# Fitting a minibinder to a response regulator

How does a small protein cover greasy side chains when carboxylates lie all around them? This site on a response regulator poses that problem: hydrophobic groups favor burial, while their acidic neighbors need water or polar partners.

Target (possibly one domain of the protein): MNHATAHARILLVEDNDAIRLMTTDILSDEGYTVVAAEDAEVALQQLQNLPVFDLLLSDICLPGMNGRDLADNARVLYPSLPIVFMTGFAGAASARKDFLASGMRLLTKPFTLRDLLDTVRTSL

Starting binder, 64 residues: QAREDLERLVAAFRAYRRALREGRALDSVVILEFAERAPDGNPSYAVAYYEPPDNEFYLYSVRQ

Backbone model:
Amino acid sequence: MNHATAHARILLVEDNDAIRLMTTDILSDEGYTVVAAEDAEVALQQLQNLPVFDLLLSDICLPGMNGRDLADNARVLYPSLPIVFMTGFAGAASARKDFLASGMRLLTKPFTLRDLLDTVRTSL
Amino acid sequence: QAREDLERLVAAFRAYRRALREGRALDSVVILEFAERAPDGNPSYAVAYYEPPDNEFYLYSVRQ
């Protein structure tokens, strides 16, 4: 039974409007509470001002601050925050060793909706 | 106008997902594409892709 994880609060960080809206819709249909941010600056504001998130779901390739830097800043505030990065092939290759700190995972594009939901579920 | 096109794409995506949840599998490939300019000014594309044998949507984005 997953009802506790279905109530989780997810901070979604994605600069592509269509992907952000579609991903929000998928996760909301599963019962998650999603707060979406279009860039790292908005994401950092959300992390500082509101109740604790249960998961940071972030693209690696963000304008300005990259997703790894965002994750490092989030971990200063919440050292055990689970983090899932969404990445393309190039990002995945470069991130393998350095990204897989405790509680950090990669979701490689293209991904299925099942892959997204399974990865989120098992990271909570 | 671009916002309206985005809303239509997301609504179509939602409708296709609902159909699949209700057991109404699609017999053909579905491709939903949306081109936009990222906040840093670079072009990017979002794609939701469905193929009947897999019976699943795939999501990806490409930044130019």
């Amino acid at each position: 039974m997953n009802h506790a994880t279905a109530h989780a609060r997810i901070l979604l960080v994605e600069d592509n409007d269509a992907i952000r809206l579609m991903t929000t819709d998928i996760l909301s249909d599963e019962g998650y509470t999603v707060v979406a941010a279009e860039d790292a600056e908005v994401a950092l504001q959300q992390l500082q001002n509101l109740p604790v998130f249960d998961l940071l779901l972030s693209d690696i390739c963000l304008p300005g601050m990259n997703g790894r830097d965002l994750a490092d800043n989030a971990r200063v505030l919440y050292p055990s925050l689970p983090i899932v990065f969404m990445t393309g092939f190039a990002g995945a290759a470069s991130a393998r060793k350095d990204f897989l700190a405790s509680g950090m995972r990669l979701l490689t594009k293209p991904f299925t909706l099942r892959d997204l939901l399974d990865t989120v579920r098992t990271s909570l | 106008q671009a916002r309206e096109d985005l809303e239509r794409l997301v609504a179509a995506f939602r409708a296709y997902r609902r159909a699949l949840r209700e057991g109404r599998a699609l017999d053909s490939v579905v491709i939903l594409e949306f081109a936009e300019r990222a906040p840093d000014g670079n072009p990017s594309y979002a794609v939701a892709y469905y193929e009947p044998p897999d019976n699943e949507f795939y999501l990806y984005s490409v930044r130019q």

Nothing here is measured; all structures and effects on binding are computed. Each step alters the parent, the best design so far. Residues belong to the binder unless marked as the target's.

## The polar contacts of the sheet and helix

### Step 1

Problem: If you try S44T, what outcome for binding would you anticipate?

Solution: A predicted decline. S44, in strand 2, hydrogen-bonds to target N16, which T44 hardly reaches. Threonine keeps the hydroxyl, but its methyl may turn that group away. The parent stays.

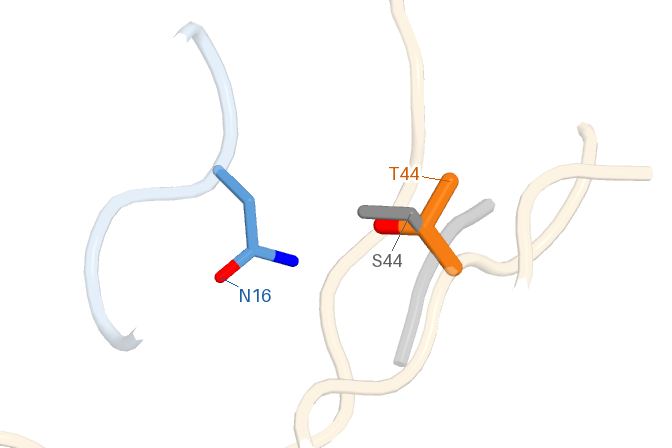
S44T beside target N16, with the old side chain gray, the new one orange and target residues blue. Only one of the repeated predictions is pictured each time, with dashes for its possible hydrogen bonds; only those that persist from model to model count as bonds in the text.

### Step 2

Problem: Is R17N predicted to strengthen or weaken binding?

Solution: To weaken it, so it is dropped. From helix 1, R17 forms salt bridges with target D25 and D29 and lies against target I26 and L113. Short, neutral asparagine loses the bridges and only grazes the hydrophobic pair, suggesting that reach matters.

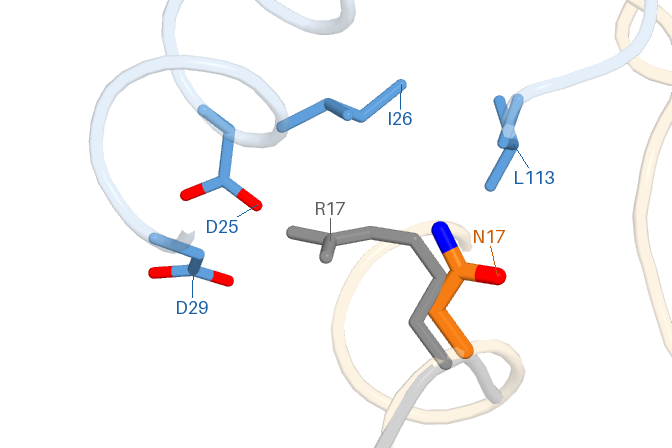
R17N with target D25, I26, D29 and L113.

### Step 3

Problem: In your opinion, does E36Q push predicted affinity up or down?

Solution: Up, and it is carried forward. E36, in strand 1, hydrogen-bonds to target N16 but puts negative charge near target D17. Glutamine keeps the packing on both and hydrogen-bonds to the backbone of target D15 and D17. Relief of repulsion probably helps.

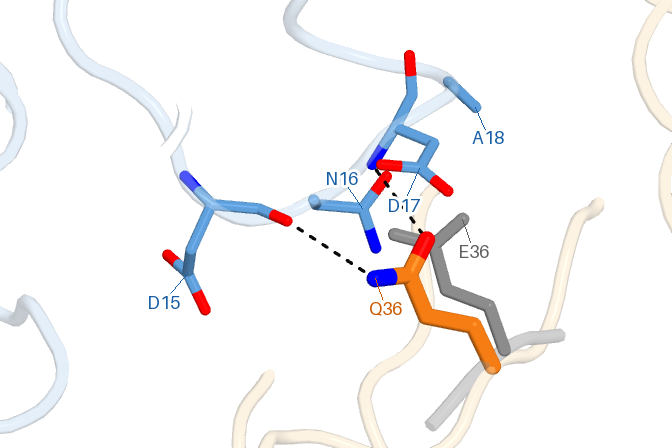
E36Q with target D15, N16, D17 and A18.

### Step 4

Problem: Is the computed effect of S44T/A46G/E56D on affinity positive, negative, or null?

Solution: Strongly negative, with no reliable placement on the target. In the parent, which stays, S44 bonds to target N16, its strand neighbor A46 touches target I19, and loop residue E56 engages target T112 and R114. S44T is unfavorable alone, and glycine may loosen the strand, but blame cannot be apportioned.

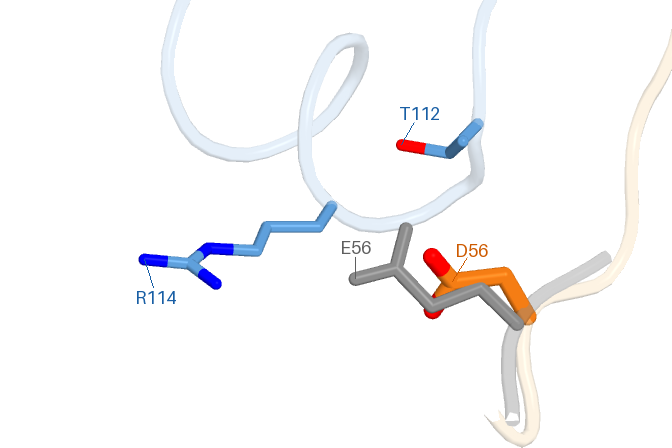
E56D with target T112 and R114.

### Step 5

Problem: Is R14I/R17D/Y60W expected to bind less well than the parent?

Solution: Yes, far less well; it is dropped. In the helix, I14 still touches target D25 but loses the salt bridge. D17 gives up packing on target I26 and L113 and brings like charge to target D25 and D29, a plausible cost. In strand 3, W60 keeps target P110 but loses target K109.

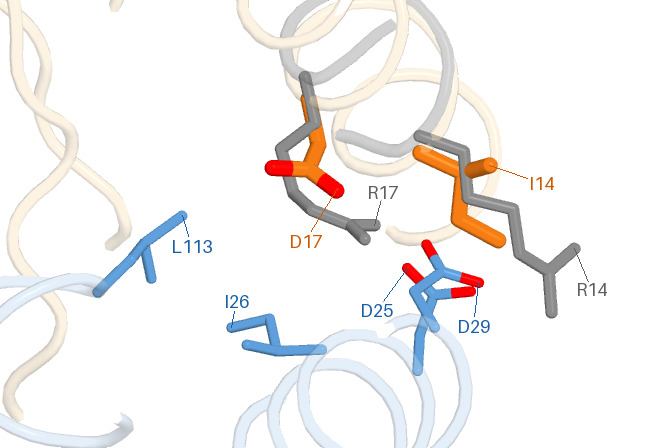
R17D and R14I with target D25, I26, D29 and L113.

## The margins of the interface

### Step 6

Problem: What would you anticipate for binding from L9V/A38F/P43R?

Solution: A predicted improvement, and all three enter the parent. Shortening helix residue L9 nearly removes its contact with target M22. F38, in strand 1, reaches target D15, where alanine had no steady contact; position 43, in strand 2, has none before or after. Nearby P39 leaves target P63. The ring's added surface may help, but no replacement is isolated.

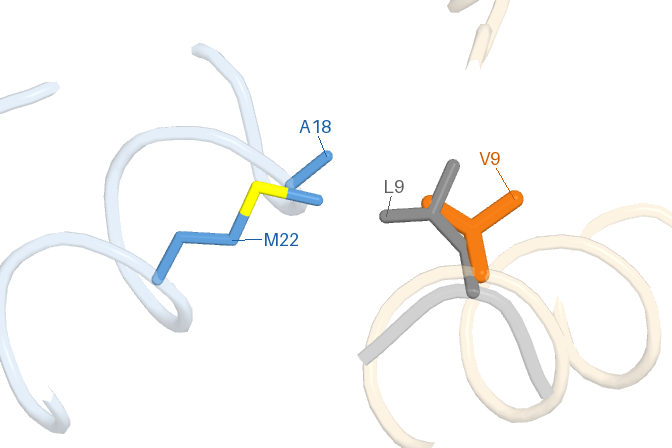
L9V with target A18 and M22.

### Step 7

Problem: Is Y60M predicted to strengthen or weaken binding?

Solution: Neither; predicted binding stays about the same, and Y60 remains. Tyrosine rests on target K109 and P110, methionine only on the proline. This strand 3 position apparently does not require a ring.

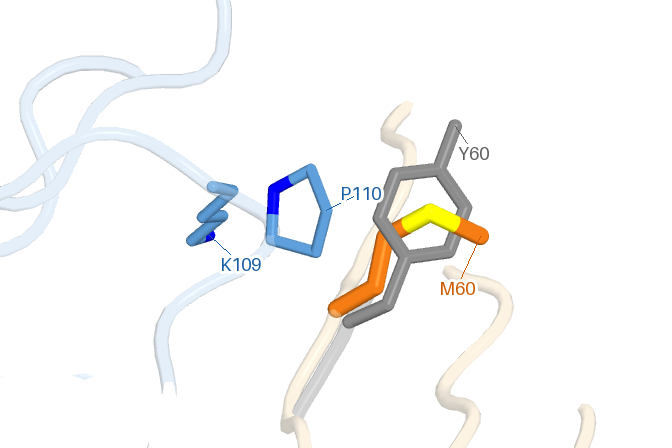
Y60M with target K109 and P110.

## The face against the target's helix

### Step 8

Problem: Would you say F13I/Q36E/A46I moves predicted affinity up or down?

Solution: Sharply down, with no trustworthy complex, so the parent stays. Its helix residue F13 spans target M22, I26 and L113, and A46 meets target I19. Isoleucine may underfill the first site and crowd the second, while Q36E restores the charge disfavored near target D17.

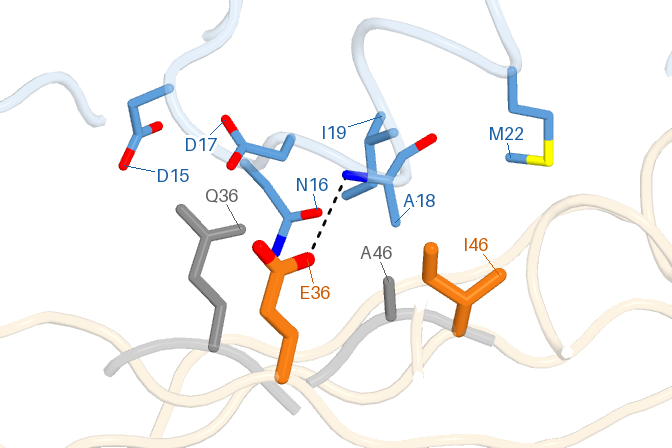
Q36E and A46I with target D15, N16, D17, A18, I19 and M22.

### Step 9

Problem: Is the modelled effect of L6I/F57L/Y58D on affinity positive, negative, or null?

Solution: Very negative, and the variant is discarded without a dependable pose. In the parent, helix residue L6 covers target D17, A18 and L21; loop residue F57 packs and pairs backbones with target L113; and Y58, in strand 3, rests on target T112. Losing adjacent aromatic rings could unsettle that edge.

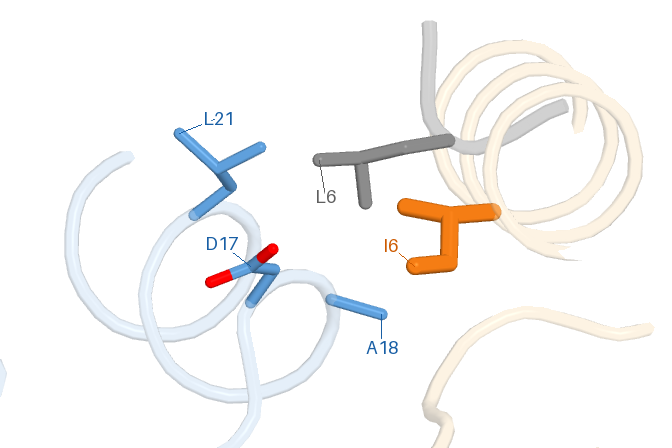
L6I with target D17, A18 and L21.

## The sheet's edge and the helix beside it

### Step 10

Problem: Is E56L expected to bind less well than the parent?

Solution: Yes, less well, so E56 stays. Leucine preserves this loop position's packing on target T112 and R114 but cannot form the salt bridge with the arginine. That points to a role for negative charge here.

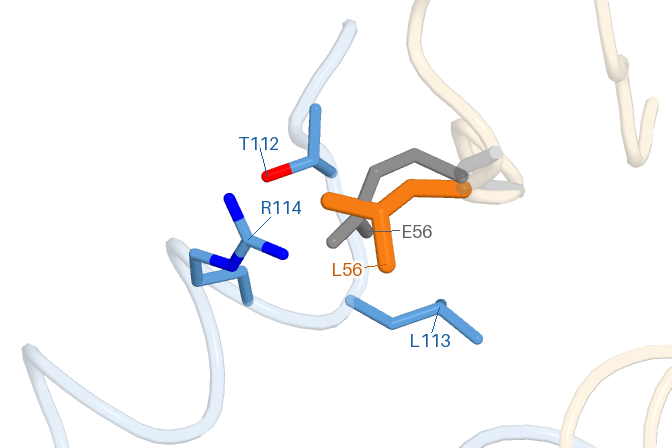
E56L with target T112, L113 and R114.

### Step 11

Problem: If you try Y45G/F57Y, what do you anticipate for binding?

Solution: A large predicted decline, with no credible pose; neither is kept. Y45, in strand 2, only brushes target N16, so glycine might instead harm the binder's fold. F57Y adds a hydroxyl to the ring that packs on target L113. Either could be responsible.

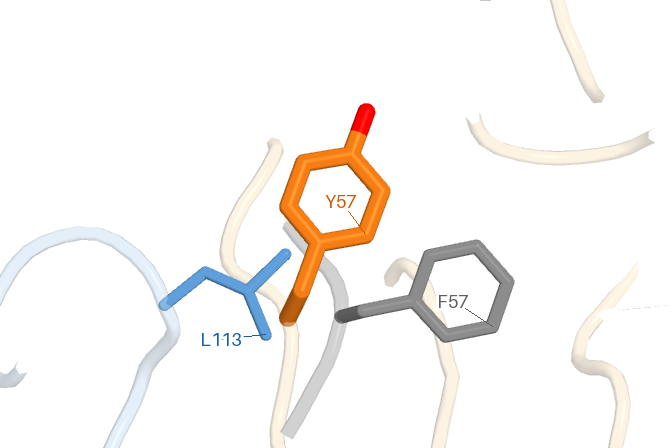
F57Y with target L113.

### Step 12

Problem: Is V10Y/F34M predicted to strengthen or weaken binding?

Solution: To weaken it greatly, and the parent stays. Helix position 10 trades target L21 for target M22 and D25, gaining a hydrogen bond to the latter. In strand 1, M34 scarcely touches target A18, which F34 covered. L59 also loses its backbone bond to target F111, suggesting that the binder shifts despite its new contacts.

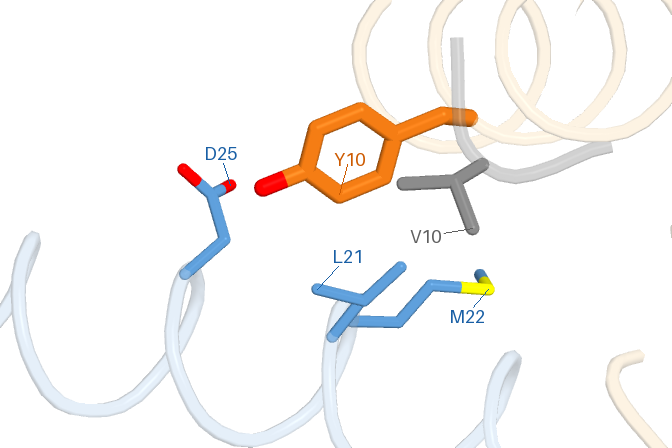
V10Y with target L21, M22 and D25.

### Step 13

Problem: What is your view: does L59Y/Y60H/R63M send predicted affinity up or down?

Solution: Far down; none is retained. All three sit in strand 3. Y59 keeps leucine's contacts with target F111 and L113, adds target I19 and M22, and hydrogen-bonds to target T23. H60 loses target K109, and M63 exchanges the salt bridge with target D15 for packing on target C61. Crowding or the lost charge may outweigh the additions.

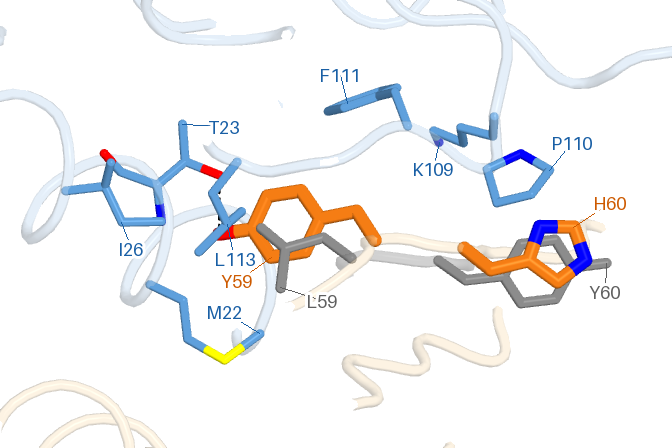
L59Y and Y60H with target M22, T23, I26, K109, P110, F111 and L113.

### Step 14

Problem: Is the computed effect of F13W/E56D/F57L on affinity positive, negative, or null?

Solution: Heavily negative, leaving the parent unchanged. W13 still covers target M22, I26 and L113, and L57 still holds target L113. D56 keeps the salt bridge with target R114 but stops packing on it, while R14 stops packing on target D25. These modest differences do not explain so large a loss.

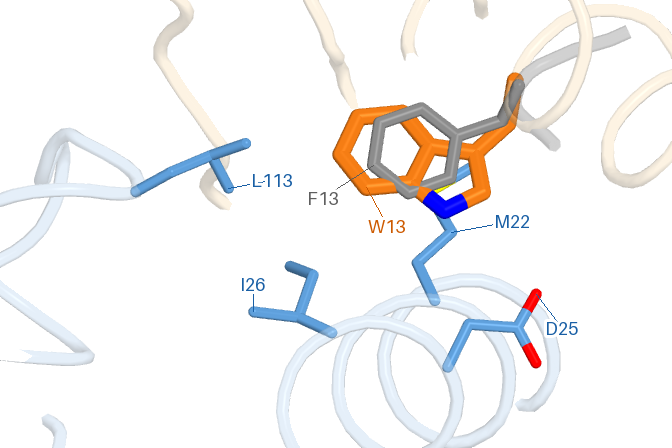
F13W with target M22, D25, I26 and L113.

### Step 15

Problem: Is F13Y/R14W/R63H expected to bind less well than the parent?

Solution: Yes, much less well, and it is set aside. Y13 retains target M22 but loses target I26 and L113. W14 and H63 hydrogen-bond to target D25 and D15, respectively, where the arginines made salt bridges. Poorer hydrophobic coverage and weaker charge pairing may both contribute.

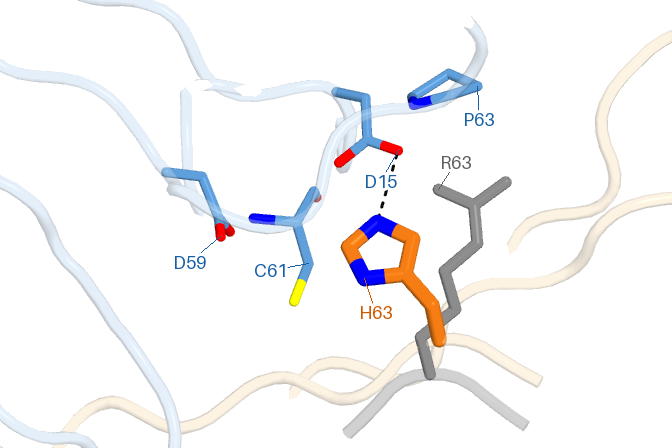
R63H with target D15, D59, C61 and P63.

## Around the target's L113 and D29

### Step 16

Problem: What outcome for binding would you anticipate from R17Y/E56D?

Solution: A predicted improvement; both join the parent. Y17 gives up the salt bridge with target D29 but packs against it and target I26 and L113, so bulk may substitute for charge. D56 keeps the bridge to target R114 and adds hydrogen bonds to the backbone of target L113 and R114. E56D also appears in two poor combinations, and neither replacement can be credited alone.

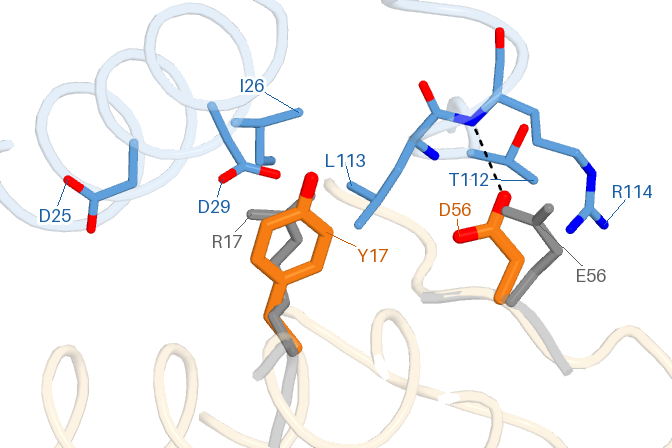
E56D and R17Y with target D25, I26, D29, T112, L113 and R114.

### Step 17

Problem: Is F57I predicted to strengthen or weaken binding?

Solution: To weaken it, so F57 stays. Isoleucine retains the backbone bond and packing with target L113. D56 stops packing on that leucine, though it and Y17 gain hydrogen bonds. The contacts offer no clear explanation; phenylalanine's shape may suit this loop better.

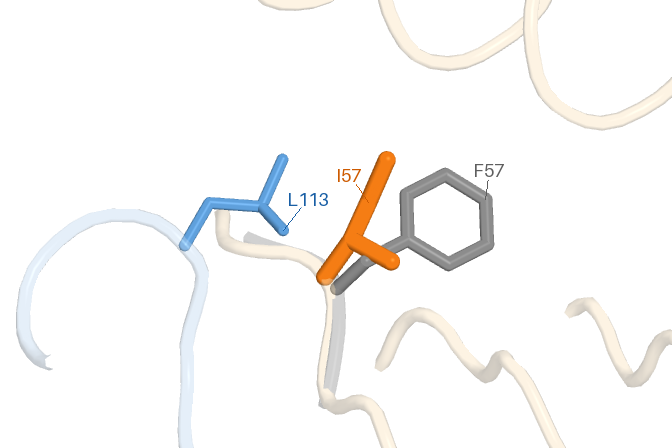
F57I with target L113.

### Step 18

Problem: Do you think R21N/D40F pushes predicted affinity up or down?

Solution: Steeply down, with no convincing placement, and the parent stays. Its R21, in the helix, supplies the remaining salt bridge to target D29, which asparagine cannot make. Loop residue D40 only skims target P63, so phenylalanine might be left exposed. Their effects are not separated.

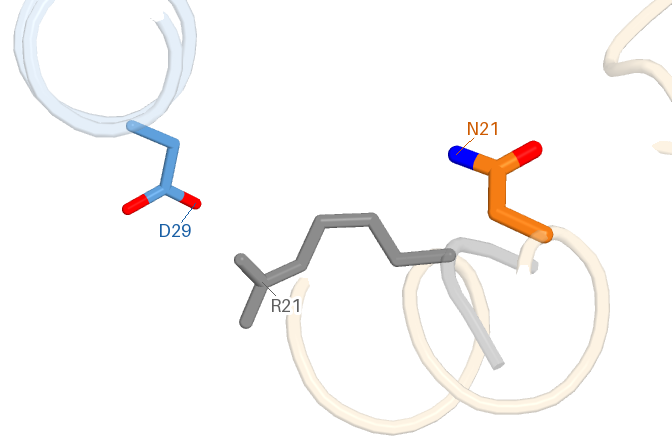
R21N with target D29.

## What this target wants

The best design, from step 16, carries L9V/E36Q/A38F/P43R/R17Y/E56D. It is predicted to bind far better than the start, with a confidently modelled interface.

Final binder: QAREDLERVVAAFRAYYRALREGRALDSVVILEFAQRFPDGNRSYAVAYYEPPDNDFYLYSVRQ

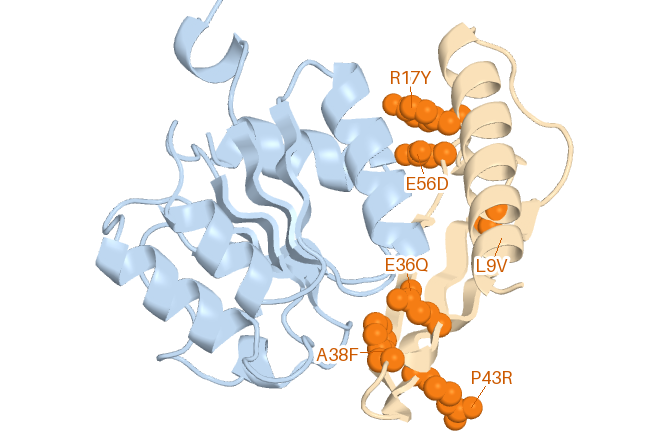
The whole final complex, with the target pale blue, the binder pale orange and side chains that differ from the start as orange spheres.

The predictions favor a hydrophobic center, with F13, Y17, F57 and L59 gathered around target L113, and F57 and L59 pairing backbones with the target's loop. L6, V10, F34 and the small A46 and A48 cover the target's helix, though their individual importance is untested.

At the rim, they favor arginines at 14, 21 and 63, facing target D25, D29 and D15, and an acid at 56, facing target R114. Near target N16 and D17, they prefer serine at 44 and neutral glutamine at 36. Position 60 tolerates methionine as well as tyrosine.

They argue against acids facing the target's acids, short side chains at 17, and replacing F57. On evidence from combinations only, they also discourage changing F13, enlarging V10 or L59, and putting glycine in strand 2.